Designing a minibinder against a Desulfovibrio pyrophosphokinase

The chemical problem at this site is to cover exposed hydrophobic side chains while accommodating the arginines and glutamates among them. The target is 2-amino-4-hydroxy-6-hydroxymethyldihydropteridine pyrophosphokinase from Desulfovibrio, and the binder is a helical protein of 84 residues. All structures and changes in binding described here are computed, not measured.

Target sequence: MPNATLIRAYVGLGSNAGNADEMLARARHHMERLQHVRIGAVSKIYVTQPQDYAEQPWFSNQALELLPRGSWRPLQLLETLLEIETSLGRKRSADLAKRFGPRVIDADLLLYGTECSNDIRCVLPHPRITKRAFVLLPLIDIAPDISIHGIPATHWLSQLDYRTDGNKIFQ

Starting binder: SMTLMEKLEELEEKVVDAEDLKELDRLYDEFAELVEEFDENYEEPDEDDPNYEEYIDLEVAMAKVYRTLEFQREYLKELEKARQ

Predicted starting complex, target first:
């Protein structure tokens, strides 16, 4: 009899810390230890030009496939990703943007199976997924046939004004 | 009588229900007050301290409220653009 409940979730990892590749690896290690979650595909690492300030270090970006089983739900996985981010980059600062803004590691829930949600606490698909080459390129590496809002990810990517040079992304 | 966790949960509900950027700005101020309450009343415990789990849960709750504030701000900015 077929078992019908394989869920594929996708996470975008990002870091512009001086040890970015190590931070990505540490985030993946935390995810490997989750009960009833296995890591599937892992994309290559892309290096992405910062969008807000040209002076900032470039980001290392990676996409990760997670295979949650049992009673996992999207909000629970999102909260787990926040725990991982917090444990890797805890700060105390009176400046909220420094304390809670861009972190040593970002781990964003991009997709959770075919779930759609407009709950601002856990928007699915991620609200910025279709607008960012640094999300779509690594995602397509590991899920070339994936659709977002019923449209292939490759189509979303073709609409963006971006270029690449090896693993570098300019947008 | 409300715990800090309960205050953070209530604040997140207000953020979800916020209808404009002025209201959201006031909620950012309320969040700043709760973060200050956390900083004044909690020191990071050793991992074997019985309060360790509560401390981490509060840090995660604060990060979650901030994330929701930022997402709601982007949503309300887009909504205001559509009204113009």
């Amino acid at each position: 009899m077929p078992n019908a409940t394989l869920i594929r979730a996708y996470v975008g990892l990002g870091s512009n810390a001086g040890n970015a590749d190590e931070m990505l690896a540490r985030a993946r290690h935390h995810m490997e230890r989750l009960q009833h979650v296995r890591i599937g595909a892992v994309s290559k690492i892309y290096v992405t030009q910062p969008q807000d300030y040209a002076e900032q270090p470039w980001f290392s970006n990676q996409a990760l496939e997670l295979l949650p089983r049992g009673s996992w739900r999207p909000l629970q996985l999102l909260e787990t990703l926040l725990e991982i981010e917090t444990s890797l980059g805890r700060k105390r600062s009176a400046d909220l943007a420094k304390r809670f803004g861009p972190r040593v590691i970002d781990a964003d829930l991009l997709l959770y199976g075919t779930e759609c949600s407009n709950d601002i606490r856990c928007v699915l698909p991620h609200p910025r997924i279709t607008k960012r080459a640094f999300v779509l390129l690594p995602l397509i590496d590991i899920a070339p046939d994936i659709s977002i809002h019923g449209i292939p990810a490759t189509h979303w990517l073709s609409q963006l004004d971006y270029r690449t040079d090896g693993n570098k992304i300019f947008q | 009588s409300m715990t800090l966790m309960e205050k953070l949960e209530e604040l997140e509900e207000k953020v979800v229900d916020a209808e404009d950027l002025k209201e959201l700005d006031r909620l950012y101020d309320e969040f700043a007050e709760l973060v200050e309450e956390f900083d004044e009343n909690y020191e990071e415990p050793d991992e074997d301290d019985p309060n360790y789990e509560e401390y981490i849960d509060l840090e995660v709750a604060m990060a979650k409220v901030y994330r929701t504030l930022e997402f709601q701000r982007e949503y309300l900015k887009e909504l205001e653009k559509a009204r113009q």

Helix 1 of the binder lies against target I120 and R121, helix 2 and the following loop meet the target between R90 and F100, and helix 3 runs across the site. Every substitution is in the binder. Each mutant is compared with the working design, the best so far, which at first is the starting binder.

1. Explain whether the Y66D, T68A mutant is predicted to gain or lose affinity. It loses predicted affinity. In helix 3, Y66 packs against target L96 and F100, whereas the smaller aspartate reaches only F100. A68 gives up a glancing contact with target R121, and binder R67 leaves target L78. The lost packing may outweigh a new salt bridge from binder E70 to target R128.

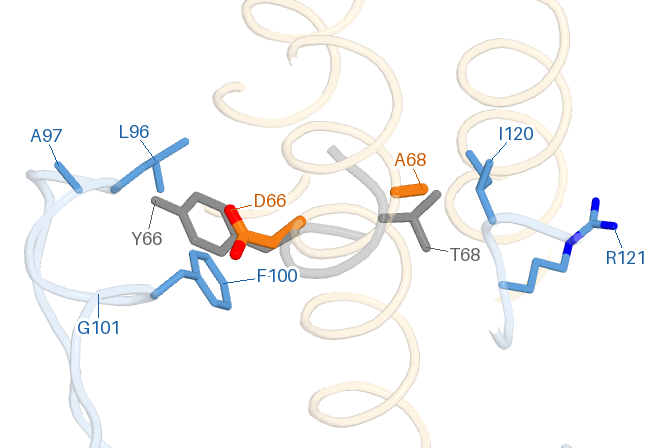
Y66D and T68A near target L96, F100, I120 and R121, with old side chains gray, new ones orange and target residues blue. Throughout, dashed lines are the polar contacts of just the one model drawn; a bond that most other predictions lack is treated as absent in the text.

2. Does E43G, V60I, R67E reduce the binder's predicted affinity? Yes, sharply, and the model cannot place the mutant reliably. Before the change, loop residue E43 grazes target R92, V60 packs against target E83, and R67 touches target L78 and hydrogen-bonds to the R121 backbone. Charge reversal at 67 is a plausible cause, since glutamate cannot donate that bond, but it is not isolated.

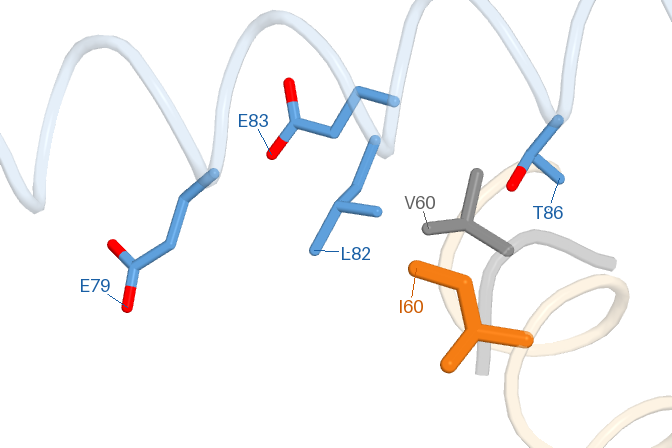
V60I beside target E79, L82, E83 and T86.

3. Would E12P, E59L tighten or loosen the modelled grip? Loosen it greatly. L59 preserves the glutamate's packing against target T86 and R90. P12, however, loses target R121, as do binder V16 and R67. Proline lacks the amide hydrogen a helix needs, so it may distort helix 1 and unsettle this end of the interface.

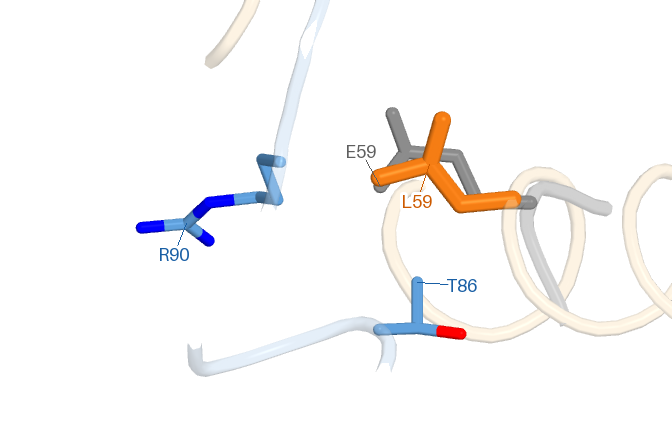
E59L beside target T86 and R90.

4. True or false: Y66K, F71Y would cost the binder some predicted binding. True, and the cost is large. Y71 keeps the phenylalanine's packing on target I120, V123 and P127 and adds a hydrogen bond to H126. K66 abandons target L96 and F100, perhaps repelled by nearby arginines, while binder D39 and Y42 lose backbone hydrogen bonds to target R92.

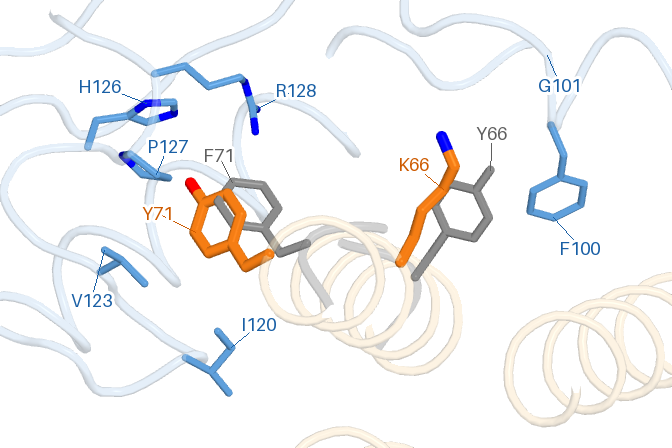
F71Y and Y66K with target F100, I120, V123, H126 and P127.

5. What is the call on Y42E, K64F, Q72W: keep, cut or indifferent? Cut; predicted binding worsens. E42 retains the backbone hydrogen bond to target R92, and W72 packs more fully on target I120. F64 adds contacts with target L78 and R121 but forfeits lysine's salt bridge to E79. Binder V16 also loses target I120 and R121, so the added bulk may displace helix 1.

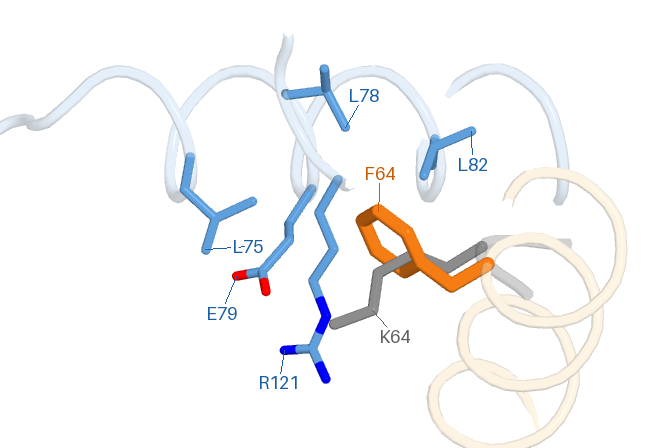
K64F among target L78, E79, L82 and R121.

6. Is Y52R, A63F, Y66F predicted to strengthen or weaken binding? It is predicted to weaken it. R52 loses a faint contact with target R90. F63 packs against target T86 and F100, which alanine only brushes, while F66 keeps F100 but trades L96 for G101. The extra ring may crowd the interface, since binder D39 and Y42 lose their hydrogen bonds to target R92.

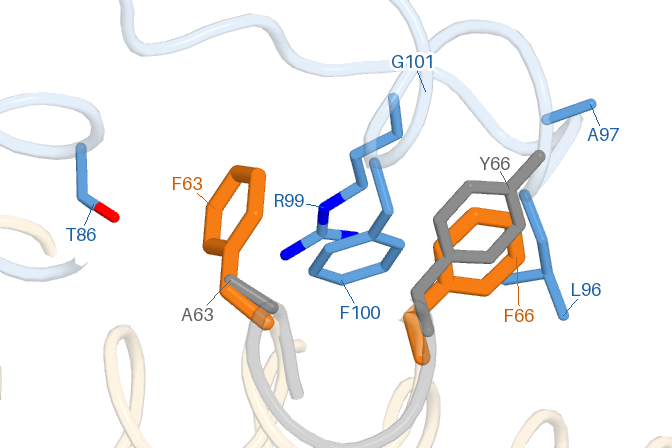
Y66F and A63F near target T86, L96, F100 and G101.

7. Explain whether E12Q, V16L, R67K is expected to gain or lose affinity. Expected affinity falls. Q12 and L16 both lose target R121, though L16 still touches I120. K67 forms a salt bridge with target E85 in place of arginine's L78 packing and R121 backbone bond. Releasing R121 at all three positions may explain the decline.

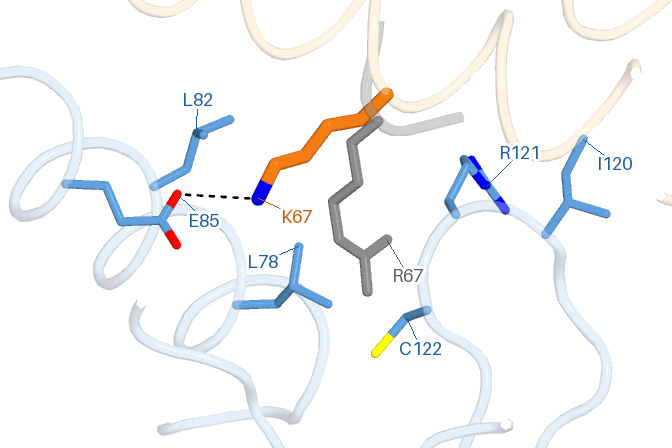
R67K near target L78, E85 and R121.

8. Does E12W, D39Y, R67E reduce predicted affinity? Yes, severely, leaving no trustworthy bound arrangement. Tyrosine cannot reproduce the salt bridges from D39, in helix 2, to target R92 and R99. The other substitutions alter two partners of target R121, and any of the three could be responsible.

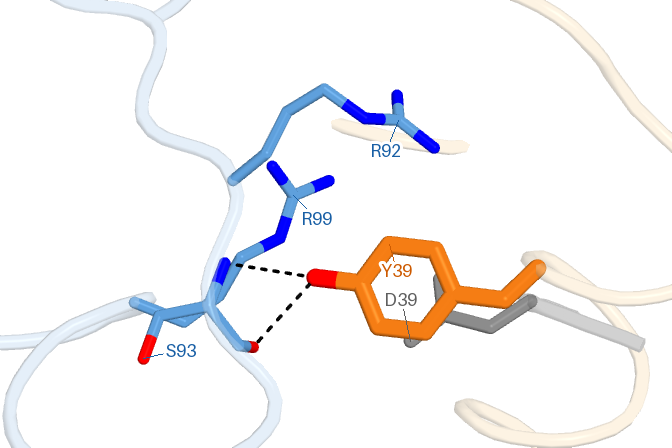
D39Y beside target R92 and R99.

9. Would E12D, F71Y tighten or loosen the predicted grip? Loosen it. D12 exchanges packing on target R121 for a salt bridge. Y71 holds target I120 but loses V123 and P127, suggesting that its hydroxyl is not always easily accommodated. Binder R67 pairs with target E85 but also approaches the like charge of R103.

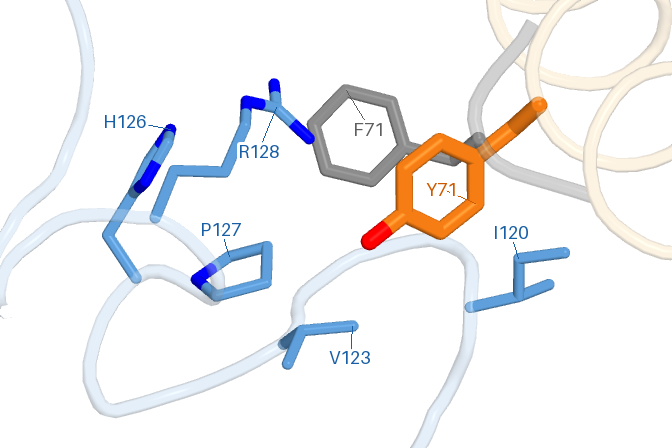
F71Y beside target I120, V123 and P127.

10. True or false: M62Q, R67H, E70D would cost the binder some predicted binding. False; predicted binding improves, and this mutant becomes the working design. Q62 still packs against target F100. H67 loses the bond to the target R121 backbone but lays its ring against both L78 and L82. D70 forms a salt bridge with target R128, where glutamate has no lasting partner. Binder Y28 and F71 also gain target L96 and H126, respectively. Packing and charge pairing may both help, though no substitution can be credited alone.

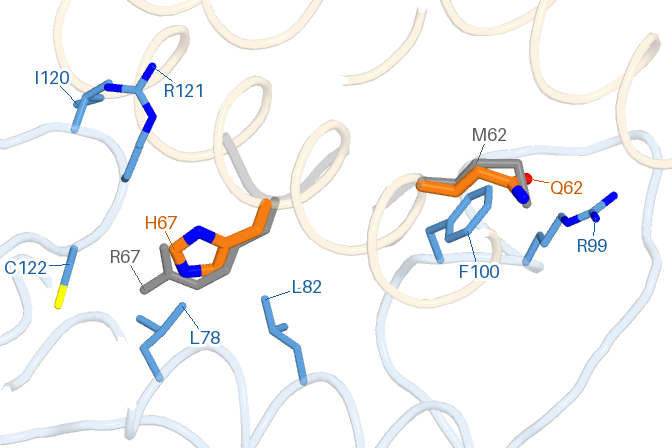
R67H and M62Q with target L78, L82, F100 and R121.

11. Keep, cut or indifferent on V16I, Q62M, K64Y? Cut; predicted binding is much worse, and the placement is uncertain. M62 restores a residue already seen to pack on target F100. That casts more suspicion on I16, which adds bulk beside target I120 and R121, and Y64, which cannot form a salt bridge with target E79.

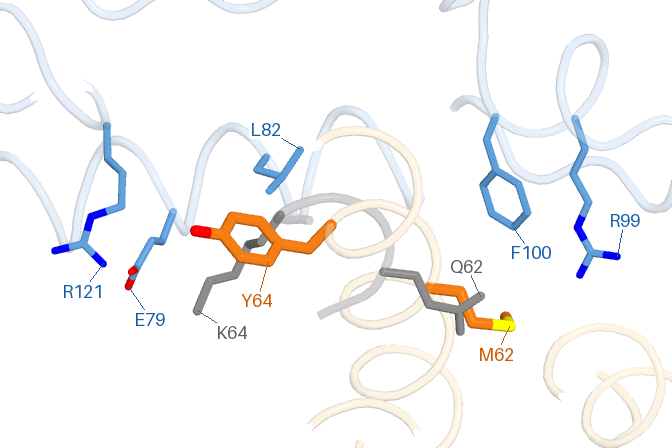
K64Y and Q62M near target E79, L82 and F100.

12. Is E12D, I56D, H67I predicted to strengthen or weaken binding? Weaken it, with the binder shifting position. D12 loses target R121, D56 moves from target E83 to R26 and H30, and I67 leaves target L78 to lie on L82, E83 and T86. The new contacts apparently fail to replace the old, including binder E44's salt bridge to target R90.

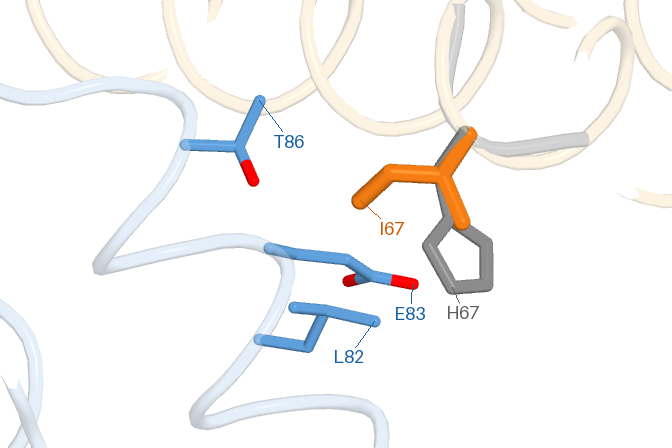
H67I near target L82, E83 and T86, with the old binder laid onto the new pose.

13. Explain whether F31M, K64T, Q72L gains or loses computed affinity. Computed affinity drops steeply. M31, in helix 2, still packs on target L96 and F100, and L72 still meets target I120. The short T64 loses the salt bridge to target E79 and scarcely reaches L82. That may contribute, as may the loss of contacts from binder Y28, H67 and D70 to target L96, L78 and R128, respectively.

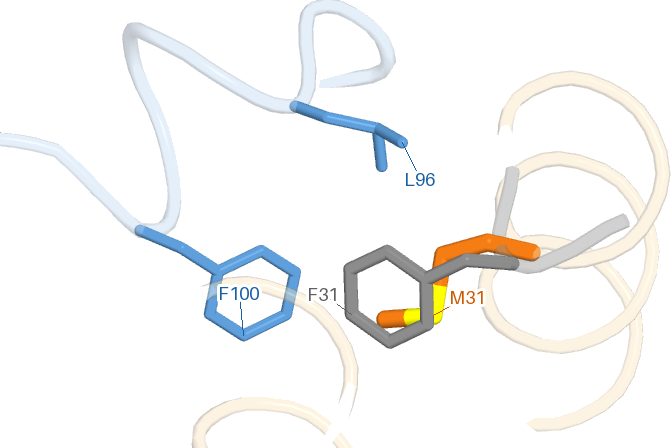
F31M against target L96 and F100.

14. Does V16Y, K64V, Y66V reduce predicted affinity? Yes, greatly, and no dependable complex emerges. Y16 introduces a large ring beside target I120 and R121, V64 removes the charge facing target E79, and V66 removes the ring covering target L96 and F100. Valine also favors helices less than lysine does, but these possible causes cannot be separated.

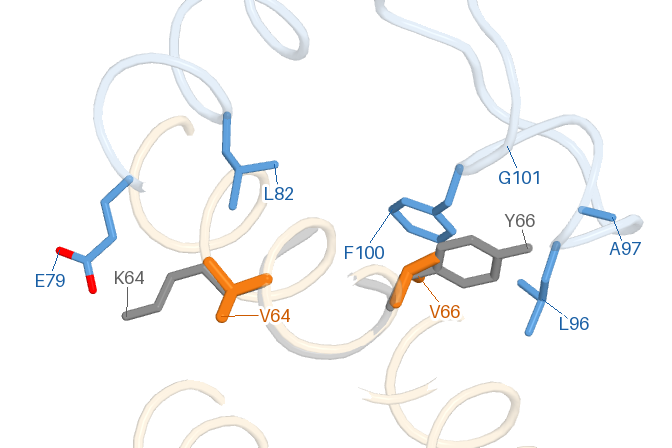
Y66V and K64V near target E79, L82, L96 and F100, with the mutant laid onto the earlier design's pose.

15. Would Y66D, T68A tighten or loosen the modelled grip of the present working design? Neither, likely, so the working design stands. The binder shifts, D66 makes no lasting contact, and A68 only skims target I120. Binder F31 loses target L96 and F100, while H67 gains target R121 as binder E12 loses it. The contacts do not explain why this pair is tolerated here but not in mutant 1.

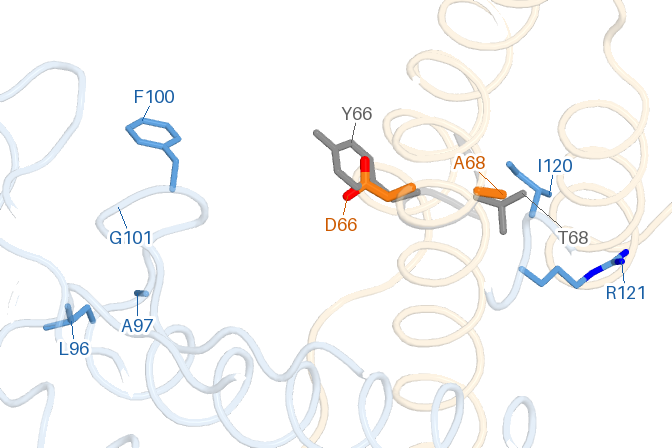
Y66D and T68A near target L96, F100, I120 and R121.

16. True or false: I56F, Y66D would cost the binder some predicted binding. False; predicted binding improves, and both substitutions are kept. In helix 3, F56 extends isoleucine's contact with target E83 to T86 and S87. D66 gives up target L96 but retains F100 and forms a salt bridge with R103. Target R92 loses binder D39 and Y42 but pairs with binder E44. Since Y66D brings no gain in mutants 1 and 15, its value probably depends on its companions, and F56 is never tested alone.

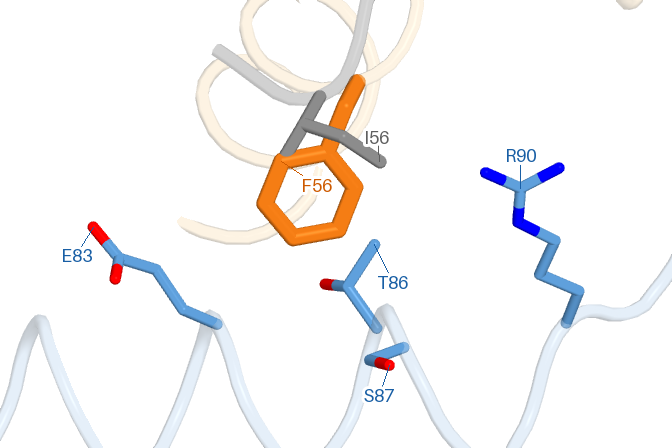
I56F against target E83, T86 and S87.

Mutant 16 is the best design overall and is predicted to bind far better than the start, with a confidently modelled interface. It carries I56F, M62Q, Y66D, R67H and E70D, and its H67 now also hydrogen-bonds to the target R121 backbone.

Final binder: SMTLMEKLEELEEKVVDAEDLKELDRLYDEFAELVEEFDENYEEPDEDDPNYEEYFDLEVAQAKVDHTLDFQREYLKELEKARQ

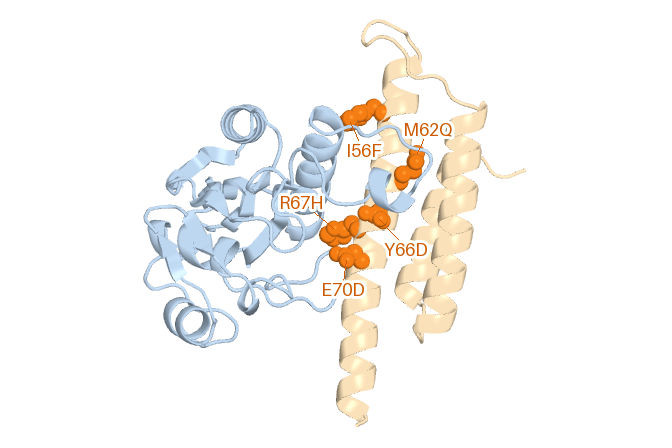
The final complex, with the target pale blue, the binder pale orange and side chains that differ from the start as orange spheres.

For packing, the predictions favor binder Y28, F31 and V35 over the target patch of L96 and F100, with Q62 also against F100. They favor rings along helix 3: F56 on target E83, T86 and S87, H67 on target L78 and L82, and F71 on target I120, V123, H126 and P127. Binder E12 and a compact V16 hold target R121.

For charge, they favor acids facing the target's arginines: binder D39 with R99, E44 with R90 and R92, E59 with R90, D70 with R128 and, in the final setting, D66 with R103. Binder K64 supplies the positive partner for target E79.

Because substitutions come in groups, the cautions are inferences. The predictions disfavor replacing binder E12 or K64, enlarging V16, or introducing glutamate at 67 or tyrosine at 71. They also suggest that a new contact is worth little if established ones are lost elsewhere.